User: The target is a PhoU domain-containing protein from Eubacteriales.
Target sequence: MYDIRDVLSKGIEVAKKKRAIYEKIKENSGDVRVRMMVQVMIIAVDTDIKHYQNMIANITDEMAEAIDFGTYDKISSLVNQFSRLFTAPQIRDRKILLDYAIEIEKSIYALLVDIKGRLVTSELITSSISYYVLIEMIETKQAFITELEAFKQIQNTT
Starting nanobody: QVQLVESGGGSVQAGGSLRLSCAASGVISGIKFMGWFRQAPGKQREFVAAINLKSGKTYYADSVKGRFTITRDNAKNTMYLQMDSLKPEDTAVYYCNAYERDYDYNNYLYWGQGTQVTVSS

Here is the predicted structure of the unmutated complex.
């Protein structure tokens, strides 16, 4: 049986792949400002992973309601397809790194919205914990994108 | 350690209005979301509306969007669901609900006892 904890585990998979890309960018860069910004992104990814792990550990079997296997299979397929599209870009400076970071976060945001939409159209979105976890993940991503876009605006004026 | 008490349910004709209230008491500082779920006889409980208590952002099921409005009175620790243009399909027991995450990242889910809403054709 599948529930929201399995969806969170998929979220951890995506975060770990993103982390690996950032580690590769950091390893390959000679520019200290790029490495410092990448390290900030890695810390943000590790914060997300810890948050998802804590949610999984603290959602009980009694709280968690089953997700229909067909619905979960579609969600798992979407996450796997999304993960196949991860590529390490050529990063020449902080501006390109920041553009990449904003793009990937917006793509993850769109993925979360799609997952929520599939769960809402399933009669299994009757679970309050599944719904609250998904909107918290979406809101957290939206806030992070806003922070990155604000930082981009500062970079463009210097 | 959070108690939720609903009120305001009742019977109304199609096209009518009702306002549900949910009073929260106890240790409420960790609550992130409050919301409404409903269950009709023989059906699974379904999401109706929710509010983020910090940001004030609201969420609605498609079936109630434009007809129902969720609000909160922060001073009274009370959440409201204004239900307008009611349909027979809205007939259900309505449950107030709260989601908490504490300092230790434990998740808690609280339910009220429910209030009946009946909409006659």
């Amino acid at each position: 049986m599948y529930d929201i904890r399995d969806v969170l585990s998929k979220g951890i998979e995506v975060a770990k792949k993103k982390r690996a890309i950032y580690e590769k960018i950091k390893e390959n860069s000679g520019d200290v400002r790029v490495r410092m910004m990448v390290q900030v992104m890695i810390i943000a990814v590790d914060t997300d992973i810890k948050h998802y792990q804590n949610m999984i550990a603290n959602i009980t079997d009694e709280m968690a309601e089953a997700i229909d296997f067909g619905t979960y299979d579609k969600i798992s397929s979407l996450v796997n397809q999304f993960s196949r599209l991860f590529t390490a870009p050529q990063i020449r400076d902080r501006k390109i790194l920041l553009d990449y970071a904003i793009e990937i976060e917006k793509s993850i945001y769109a993925l979360l919205v799609d997952i929520k939409g599939r769960l809402v159209t399933s009669e299994l979105i009757t679970s309050s914990i599944s719904y609250y976890v998904l909107i918290e993940m979406i809101e957290t991503k939206q806030a992070f994108i806003t922070e990155l876009e604000a930082f981009k605006q500062i970079q463009n004026t210097t | 350690q959070v108690q939720l008490v609903e009120s305001g349910g009742g019977s109304v004709q199609a096209g009518g209005s009702l306002r549900l209230s949910c009073a929260a008491s106890g240790v409420i500082s960790g609550i992130k979301f409050m919301g409404w779920f409903r269950q009709a006889p023989g059906k699974q409980r379904e999401f109706v509306a929710a509010i983020n208590l910090k940001s004030g952002k609201t969420y609605y099921a498609d079936s109630v969007k434009g007809r129902f409005t969720i609000t909160r009175d922060n001073a009274k620790n009370t959440m409201y669901l204004q239900m307008d243009s009611l349909k027979p399909e809205d007939t259900a027991v309505y449950y107030c609900n709260a989601y908490e995450r504490d300092y230790d990242y434990n998740n808690y889910l609280y339910w009220g006892q429910g209030t009946q809403v009946t909409v006659s054709s």
Both the structures and the verdicts on binding discussed here are computed predictions, and none of them has been measured.

User: Counting straight along the nanobody chain, Tyr59 sits in CDR2, where it packs against the target's Tyr131, Ile135 and Glu139 and hydrogen-bonds to Glu139. Tyr108, in CDR3, only grazes the target's Met63. Would Y59V and Y108I together disrupt binding to the target?

Advisor: Yes, binding is predicted to be badly disrupted, so the starting design stays the current lead. The model no longer settles on one placement, leaving no new contacts to read. Valine has neither the aromatic ring nor the hydroxyl of Tyr59, which may matter beside Glu139, but the two edits came together and the loss can't be assigned to either.

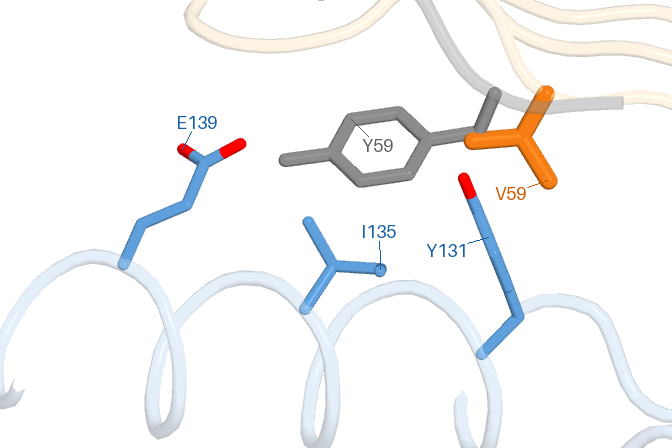
Y59V, with the old side chain in gray, the new one in orange and the target's Tyr131, Ile135 and Glu139 in blue. Each close-up shows one of several predicted models, with close polar atoms joined by dashes; the text goes by what most predictions agree on, which may be fewer bonds.

User: Next, two CDR3 tyrosines. Tyr99 packs on the target's Ile129 and Tyr132. Tyr105 packs on Asn54, and its backbone hydrogen-bonds to Asn58. Does the pair Y99R and Y105W strengthen how the binder holds onto the target?

Advisor: No, the predicted hold gets much weaker, and the current lead is unchanged. Again the model gives no dependable placement for this candidate. One plausible factor is that Y99R swaps an aromatic ring for a charged chain next to Ile129 and Tyr132, though Y105W could also be to blame.

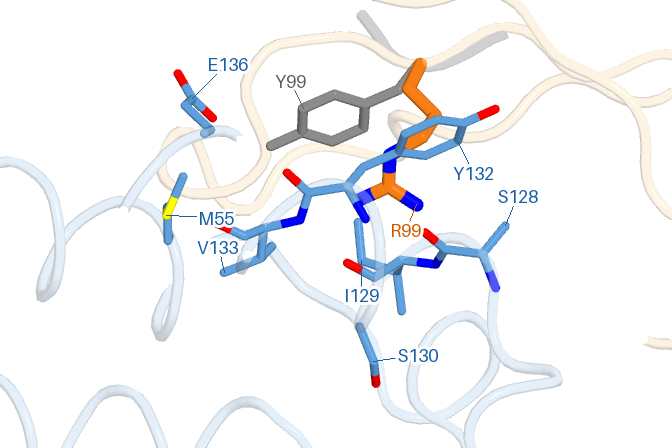
Y99R laid onto the earlier design's pose, near the target's Ile129, Tyr132 and Glu136.

User: Now L53V in CDR2 and D104N in CDR3. Leu53 has no lasting contact with the target, and Asp104 comes only marginally close to the target's Asn58. Will these edits let the binder engage the target more strongly?

Advisor: Yes, more strongly, by a clear margin in the predictions. This candidate becomes the current lead, carrying Val53 and Asn104. The contacts don't explain the gain: Val53 still touches nothing steadily, Asn104 remains at the fringe of Asn58, and elsewhere Arg101 loses its packing on the target's His51 and Leu109 its packing on Ser128. Nor can the two edits be told apart.

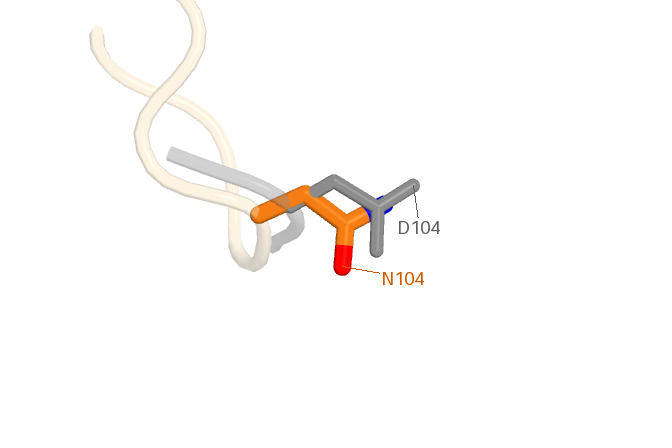
D104N, with no target residue close enough to be drawn.

User: From that lead, take F33V and K57S. Phe33, in CDR1, packs on the target's Tyr132, Ile135, Glu136 and Glu139. Lys57, in CDR2, hydrogen-bonds to the target's Gln142. Would this pair disrupt binding?

Advisor: Yes, the computed binding is severely disrupted, and the lead stays put. Val33 keeps only Tyr132 of Phe33's four partners. Ser57 now hydrogen-bonds to Glu139, and the neighboring CDR2 residues pick up contacts too: Asn52 packs on Glu139, Ser55 hydrogen-bonds to it, and Tyr59 packs on Lys116. Those additions don't rescue the candidate. The smaller side chain at position 33 probably leaves too little nonpolar surface there, but K57S changed at the same time.

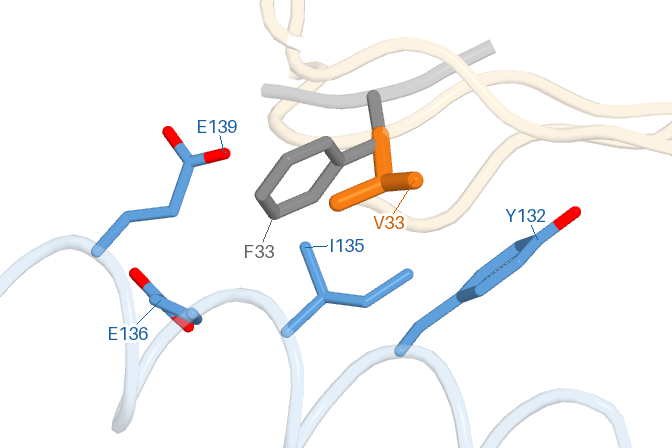
F33V, facing the target's Tyr132, Ile135, Glu136 and Glu139.

User: What about two polar residues? Asn52, in CDR2, hydrogen-bonds to the target's Glu139. Arg101, in CDR3, packs on Met55 and forms a salt bridge with Glu136. Does combining N52H with R101K strengthen the binder's grip?

Advisor: No, the grip is expected to be far weaker, and this candidate is set aside. Its modelled placement is too uncertain to say what His52 or Lys101 would touch. Lysine keeps the positive charge but is a different shape from arginine, and histidine is bulkier than asparagine. Either change could upset a polar contact, and the pair doesn't show which one did.

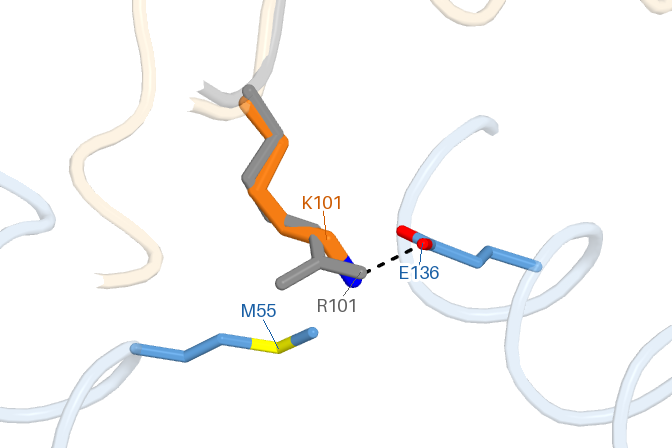
R101K, beside the target's Met55 and Glu136.

User: Then Y59F and N97L. In the current lead, Tyr59 packs on the target's Ile135 and Glu139 and hydrogen-bonds to Glu139. Asn97, in CDR3, packs on and hydrogen-bonds to Tyr132. Will the binder engage the target more strongly with both edits?

Advisor: No, it is predicted to engage far less strongly, and the lead holds. No reliable arrangement emerges from which to list contacts. Phenylalanine keeps the ring of Tyr59 but loses its hydroxyl, and leucine can't hydrogen-bond through its side chain as Asn97 does. Lost polar contacts are therefore a reasonable suspicion, with the blame undivided.

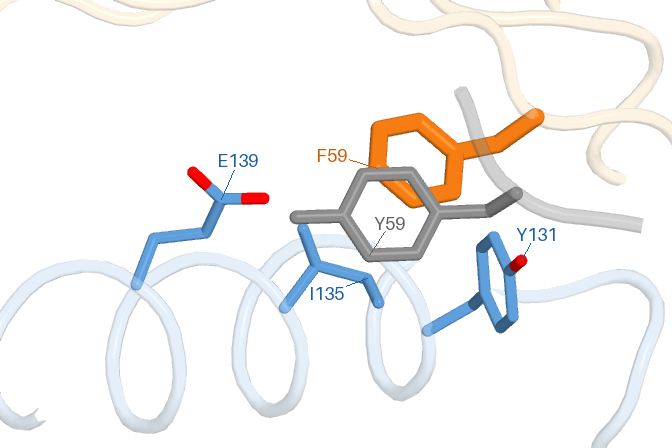
Y59F, near the target's Tyr131, Ile135 and Glu139.

User: Here is a single edit, N107P. Asn107 is in CDR3 and packs on the target's Met63. Would putting proline there disrupt binding?

Advisor: No, it enhances the predicted binding, and by a large margin. The candidate with Pro107 becomes the current lead. Pro107 packs on Asn58, Ile59 and Met63, where Asn107 had only Met63. Nearby, the backbone of Asn104 hydrogen-bonds to Asn54, Asn106 hydrogen-bonds to Asn58, and Tyr105 trades Asn54 for Met55. In CDR2, Lys57 loses its bond to Gln142 and Tyr59 its packing on Glu139. A likely reason for the gain is that proline is less polar than asparagine and suits the side chains of Ile59 and Met63.

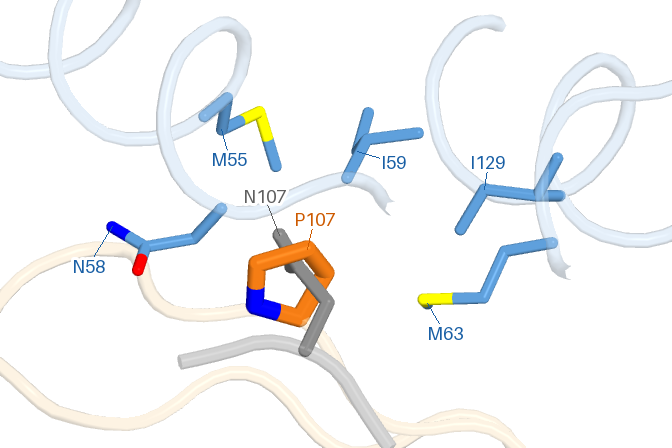
N107P, among the target's Met55, Asn58, Ile59, Met63 and Ile129.

User: With Pro107 in place, consider Y105G and L109V, both in CDR3. Tyr105 packs on the target's His51 and Met55, and Leu109 packs on Met63, Ile129 and Tyr132. Does this pair strengthen the hold on the target?

Advisor: No, the hold is predicted to get weaker, a plain loss rather than a collapse, so the lead stays. Gly105 does no more than skim Asn54, and Val109 keeps only Ile129. In partial exchange, Lys32 packs on Glu136 and forms a salt bridge with it, and Tyr99 packs on Glu136 as well. Glycine has no side chain to cover His51 and Met55, which may account for part of the loss, but L109V also gave up contacts.

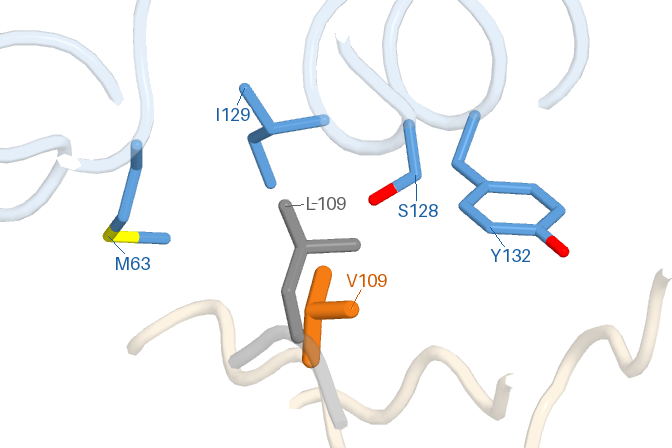
L109V, near the target's Met63, Ser128, Ile129 and Tyr132.

User: Back to CDR1 with F33Y alone. Phe33 packs on the target's Tyr132, Ile135, Glu136 and Glu139. Will adding a hydroxyl let the binder engage the target more strongly?

Advisor: No, the prediction is that it engages about as strongly, so the lead isn't replaced. Tyr33 keeps all four packing partners and adds a hydrogen bond to Glu139, and Tyr59 packs on Glu139 again. Keeping the aromatic ring probably preserves the fit. Why the extra hydrogen bond brings no gain isn't clear from the contacts.

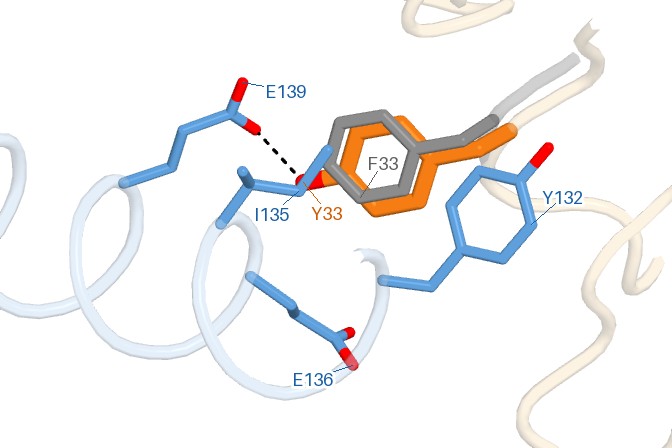
F33Y, facing the target's Tyr132, Ile135, Glu136 and Glu139.

User: Now two glycines in CDR3, R101G and Y108G. Arg101 packs on the target's Met55 and Glu136 and has a salt bridge with Glu136, while Tyr108 still only brushes Met63. Would these edits disrupt binding?

Advisor: Yes, binding is predicted to be disrupted, clearly though not drastically, and the lead is kept. Gly101 retains just a trace of contact with Glu136, and Gly108 touches Met63 as lightly as before. Lys32 now forms a salt bridge with Glu136, and Tyr99 packs there too, but Tyr105 loses His51 and Met55, and the backbone of Asn104 loses Asn54. Losing arginine's charge and length is a likely contributor, although Y108G isn't ruled out.

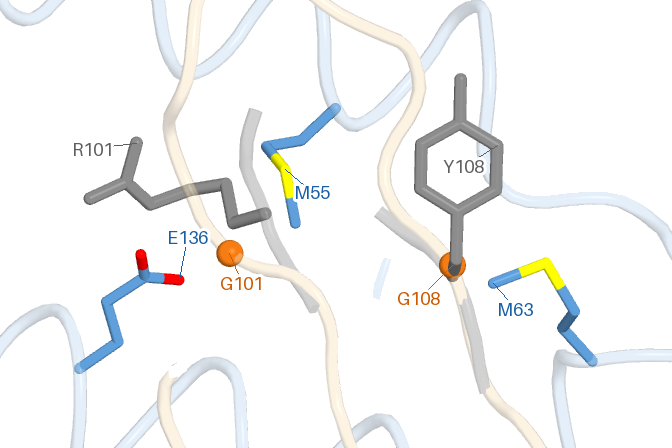
R101G and Y108G, near the target's Met55, Met63 and Glu136.

User: Take L109N by itself. In the lead, Leu109 packs on the target's Met63, Ile129 and Tyr132. Does a polar side chain there strengthen binding?

Advisor: No, binding is expected to get far weaker, and the lead stands. Asn109 gains a hydrogen bond to Ser128 but packs only on Ile129. Pro107 also loses Ile59, and the backbone of Asn104 loses its bond to Asn54, while Tyr59 regains Glu139. The probable reason is polarity: asparagine is a poor substitute for leucine against mostly nonpolar neighbors.

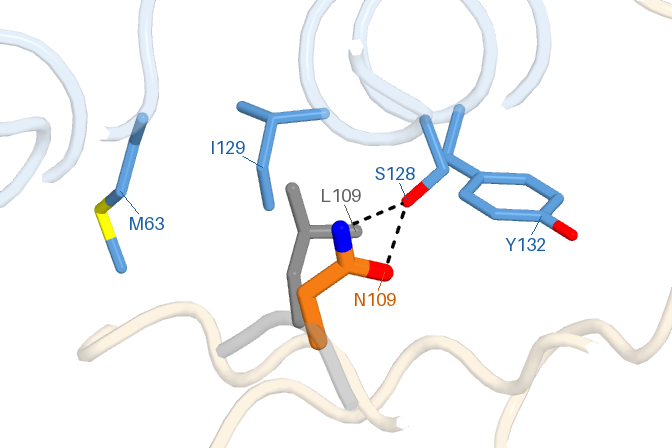
L109N, near the target's Met63, Ser128, Ile129 and Tyr132.

User: How about F33Y again, this time with Y99R? Phe33 has the same four partners as before. Tyr99 packs on the target's Ile129 and Tyr132 and hydrogen-bonds to Glu136. Will this candidate engage the target more strongly?

Advisor: No, far less strongly according to the predictions, so the lead remains. The model can't place this candidate dependably, and new contacts can't be described. Since F33Y alone left the prediction about level, suspicion falls on Y99R, where arginine gives up the aromatic ring. A bad interaction between the two edits is still possible.

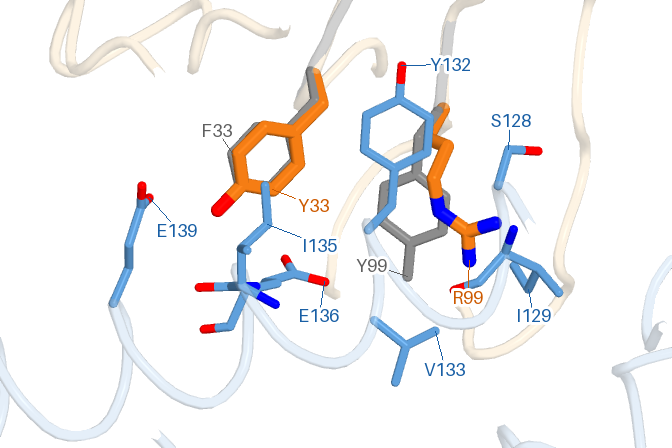
Y99R and F33Y laid onto the earlier design's pose, near the target's Ile129, Tyr132, Glu136 and Glu139.

User: Next is N97K alone. Asn97 hydrogen-bonds to the target's Ser128 and Tyr132 and packs on Tyr132. Would lysine disrupt binding here?

Advisor: Yes, the predicted binding is heavily disrupted, and the lead doesn't change. The modelled position of the binder becomes unreliable, so Lys97 has no contacts worth listing. Lysine is longer than asparagine and carries a charge, which probably makes it a poor fit for the place of a small, neutral side chain.

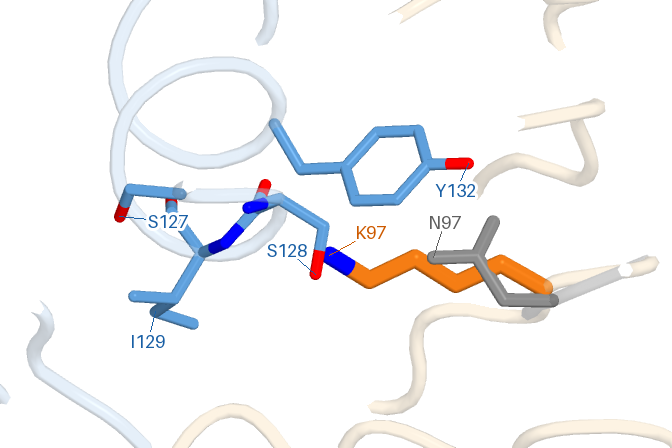
N97K laid onto the earlier design's pose, near the target's Ser128, Ile129 and Tyr132.

User: And R101Y alone? Arg101 still packs on the target's Met55 and Glu136 and makes the salt bridge with Glu136. Does tyrosine strengthen the hold?

Advisor: No, the hold is predicted to be much weaker, and the lead is retained. Tyr101 packs on Glu136 and hydrogen-bonds to it, but it no longer reaches Met55. Tyr105 loses Met55 as well, and Pro107 loses Met63. Tyrosine is normally uncharged, so it can't replace the salt bridge, and that is the likeliest reason.

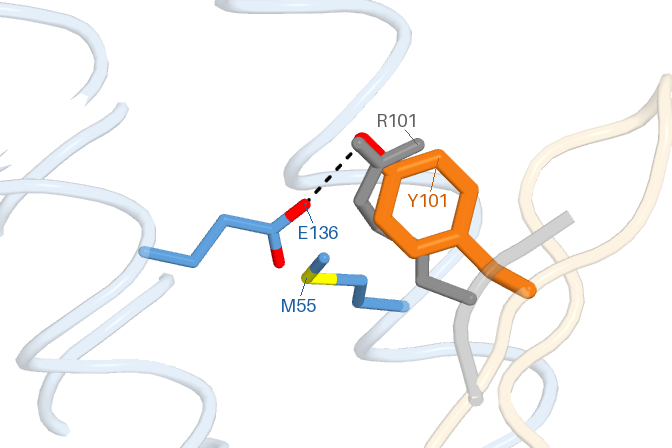
R101Y, beside the target's Met55 and Glu136.

User: Now two larger side chains, N52W and L109F. Asn52 hydrogen-bonds to the target's Glu139, and Leu109 packs on Met63, Ile129 and Tyr132. Will they let the binder engage the target more strongly?

Advisor: No, the binder is expected to engage far less strongly, and the lead stays as it is. With no trustworthy placement, the contacts of Trp52 and Phe109 are unknown. Both edits add bulk, and there may not be room for it, but the pair can't show which position objects.

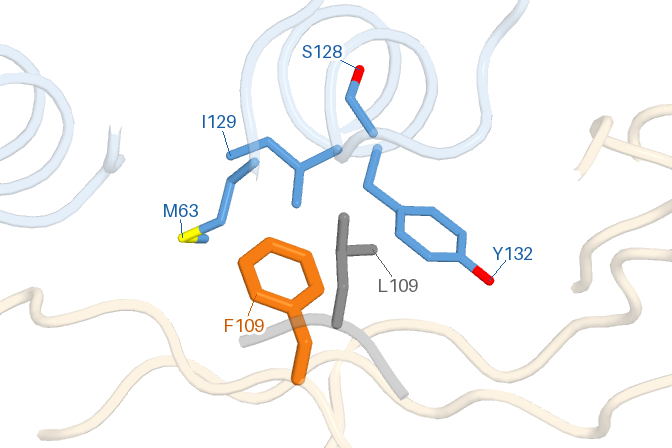
L109F, near the target's Met63, Ser128, Ile129 and Tyr132.

User: Consider Y108R with L109V. Tyr108 has only a faint contact with the target's Met63, and Leu109 has its usual three partners, Met63, Ile129 and Tyr132. Would this pair disrupt binding?

Advisor: No, it enhances binding in the predictions, by a clear margin. This candidate takes over as the current lead. Arg108 makes no lasting contact, and Val109 packs only on Ile129. Around them, the backbones of Asn104 and Tyr105 both hydrogen-bond to Asn58, and Pro107 packs on Met55. Against that, Tyr59 loses Tyr131, Asn104's backbone loses Asn54, and Asn106 loses its bond to Asn58. The rearranged loop may help, but the contacts don't settle the cause, and neither edit can claim the gain.

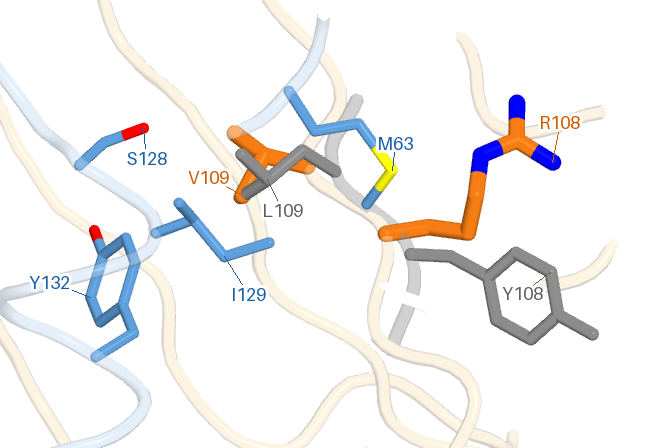
L109V and Y108R, near the target's Met63, Ser128, Ile129 and Tyr132.

User: From this lead, try K57S and E100V. Lys57 now has just a slight contact with the target's Glu139, and Glu100, in CDR3, has no steady contact. Does the pair strengthen binding?

Advisor: No, predicted binding stays roughly where it was, and the lead is kept. Ser57 is as marginal to Glu139 as lysine was, and Val100 still touches nothing steadily. Elsewhere, Arg108 packs on Met63 and its side chain hydrogen-bonds to the backbone of Asn58, while Val109 adds Ser128. The edited residues contribute little contact either way, which fits the small effect.

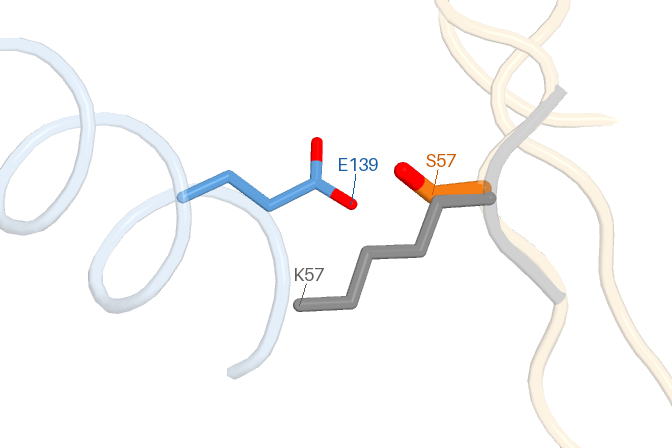
K57S, near the target's Glu139.

User: Finally, K57S with G30Y. Gly30, in CDR1, has no steady contact with the target, and Lys57 is again only slightly in touch with Glu139. Will the binder engage the target more strongly?

Advisor: No, about as strongly, as far as the model can tell, so the lead isn't replaced. Tyr30 finds no lasting partner on the target, and Ser57 keeps the same slight contact with Glu139. Both positions appear to lie at the margin of the interface.

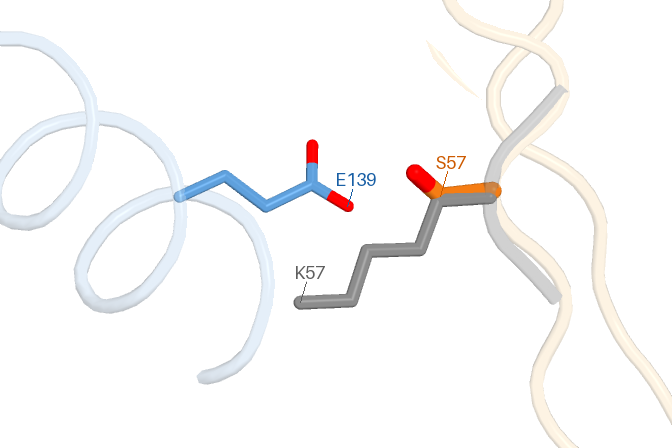
K57S, near the target's Glu139.

User: Which design comes out best, and how does it differ from the start?

Advisor: The best is the candidate that brought in Y108R and L109V, which also carries L53V, D104N and N107P. It is predicted to bind far better than the starting design.
Best design: QVQLVESGGGSVQAGGSLRLSCAASGVISGIKFMGWFRQAPGKQREFVAAINVKSGKTYYADSVKGRFTITRDNAKNTMYLQMDSLKPEDTAVYYCNAYERDYNYNPRVYWGQGTQVTVSS

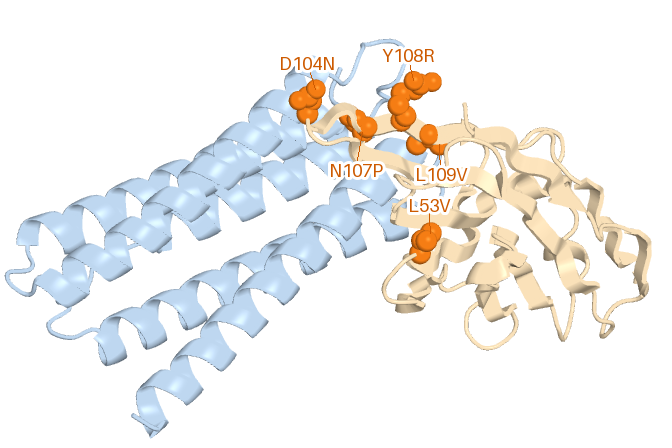
The whole complex, with the target in pale blue, the binder in pale orange and the side chains that differ from the start as orange spheres.

User: So what does this target want from a binder?

Advisor: The predictions favor an aromatic residue at position 33, set against the target's Tyr132, Ile135, Glu136 and Glu139. Phenylalanine and tyrosine score alike there, while valine fell badly in a pair whose other edit, K57S, looked harmless in later pairs.

At 101 they favor arginine, which pairs its charge with Glu136 and packs on Met55. Tyrosine alone cost a great deal. Glycine and lysine also lost, but only alongside other edits.

Position 97 suits a small, neutral, polar asparagine near Ser128 and Tyr132, and lysine alone is strongly disfavored. Tyrosine at 99 looks worth keeping, since arginine failed in both pairs that included it. Tyr59, Asn52 and Tyr105 also look worth keeping for their contacts with Glu139 and, for Tyr105, with His51 and Met55, but every edit to them came with another, so that advice is less certain.

The clearest single gain is proline at 107, against Met55, Ile59 and their neighbors. Position 109 calls for a nonpolar side chain facing Ile129. Asparagine alone did badly there, phenylalanine failed in a pair, and valine appeared in one losing pair and one winning pair, so its own value is open.

Positions 30, 57 and 100 seem tolerant, and changes there bring little. What to avoid, then, is losing the charge at 101, putting polarity at 109 or a long charged chain at 97, and trimming the aromatic side chain at 33.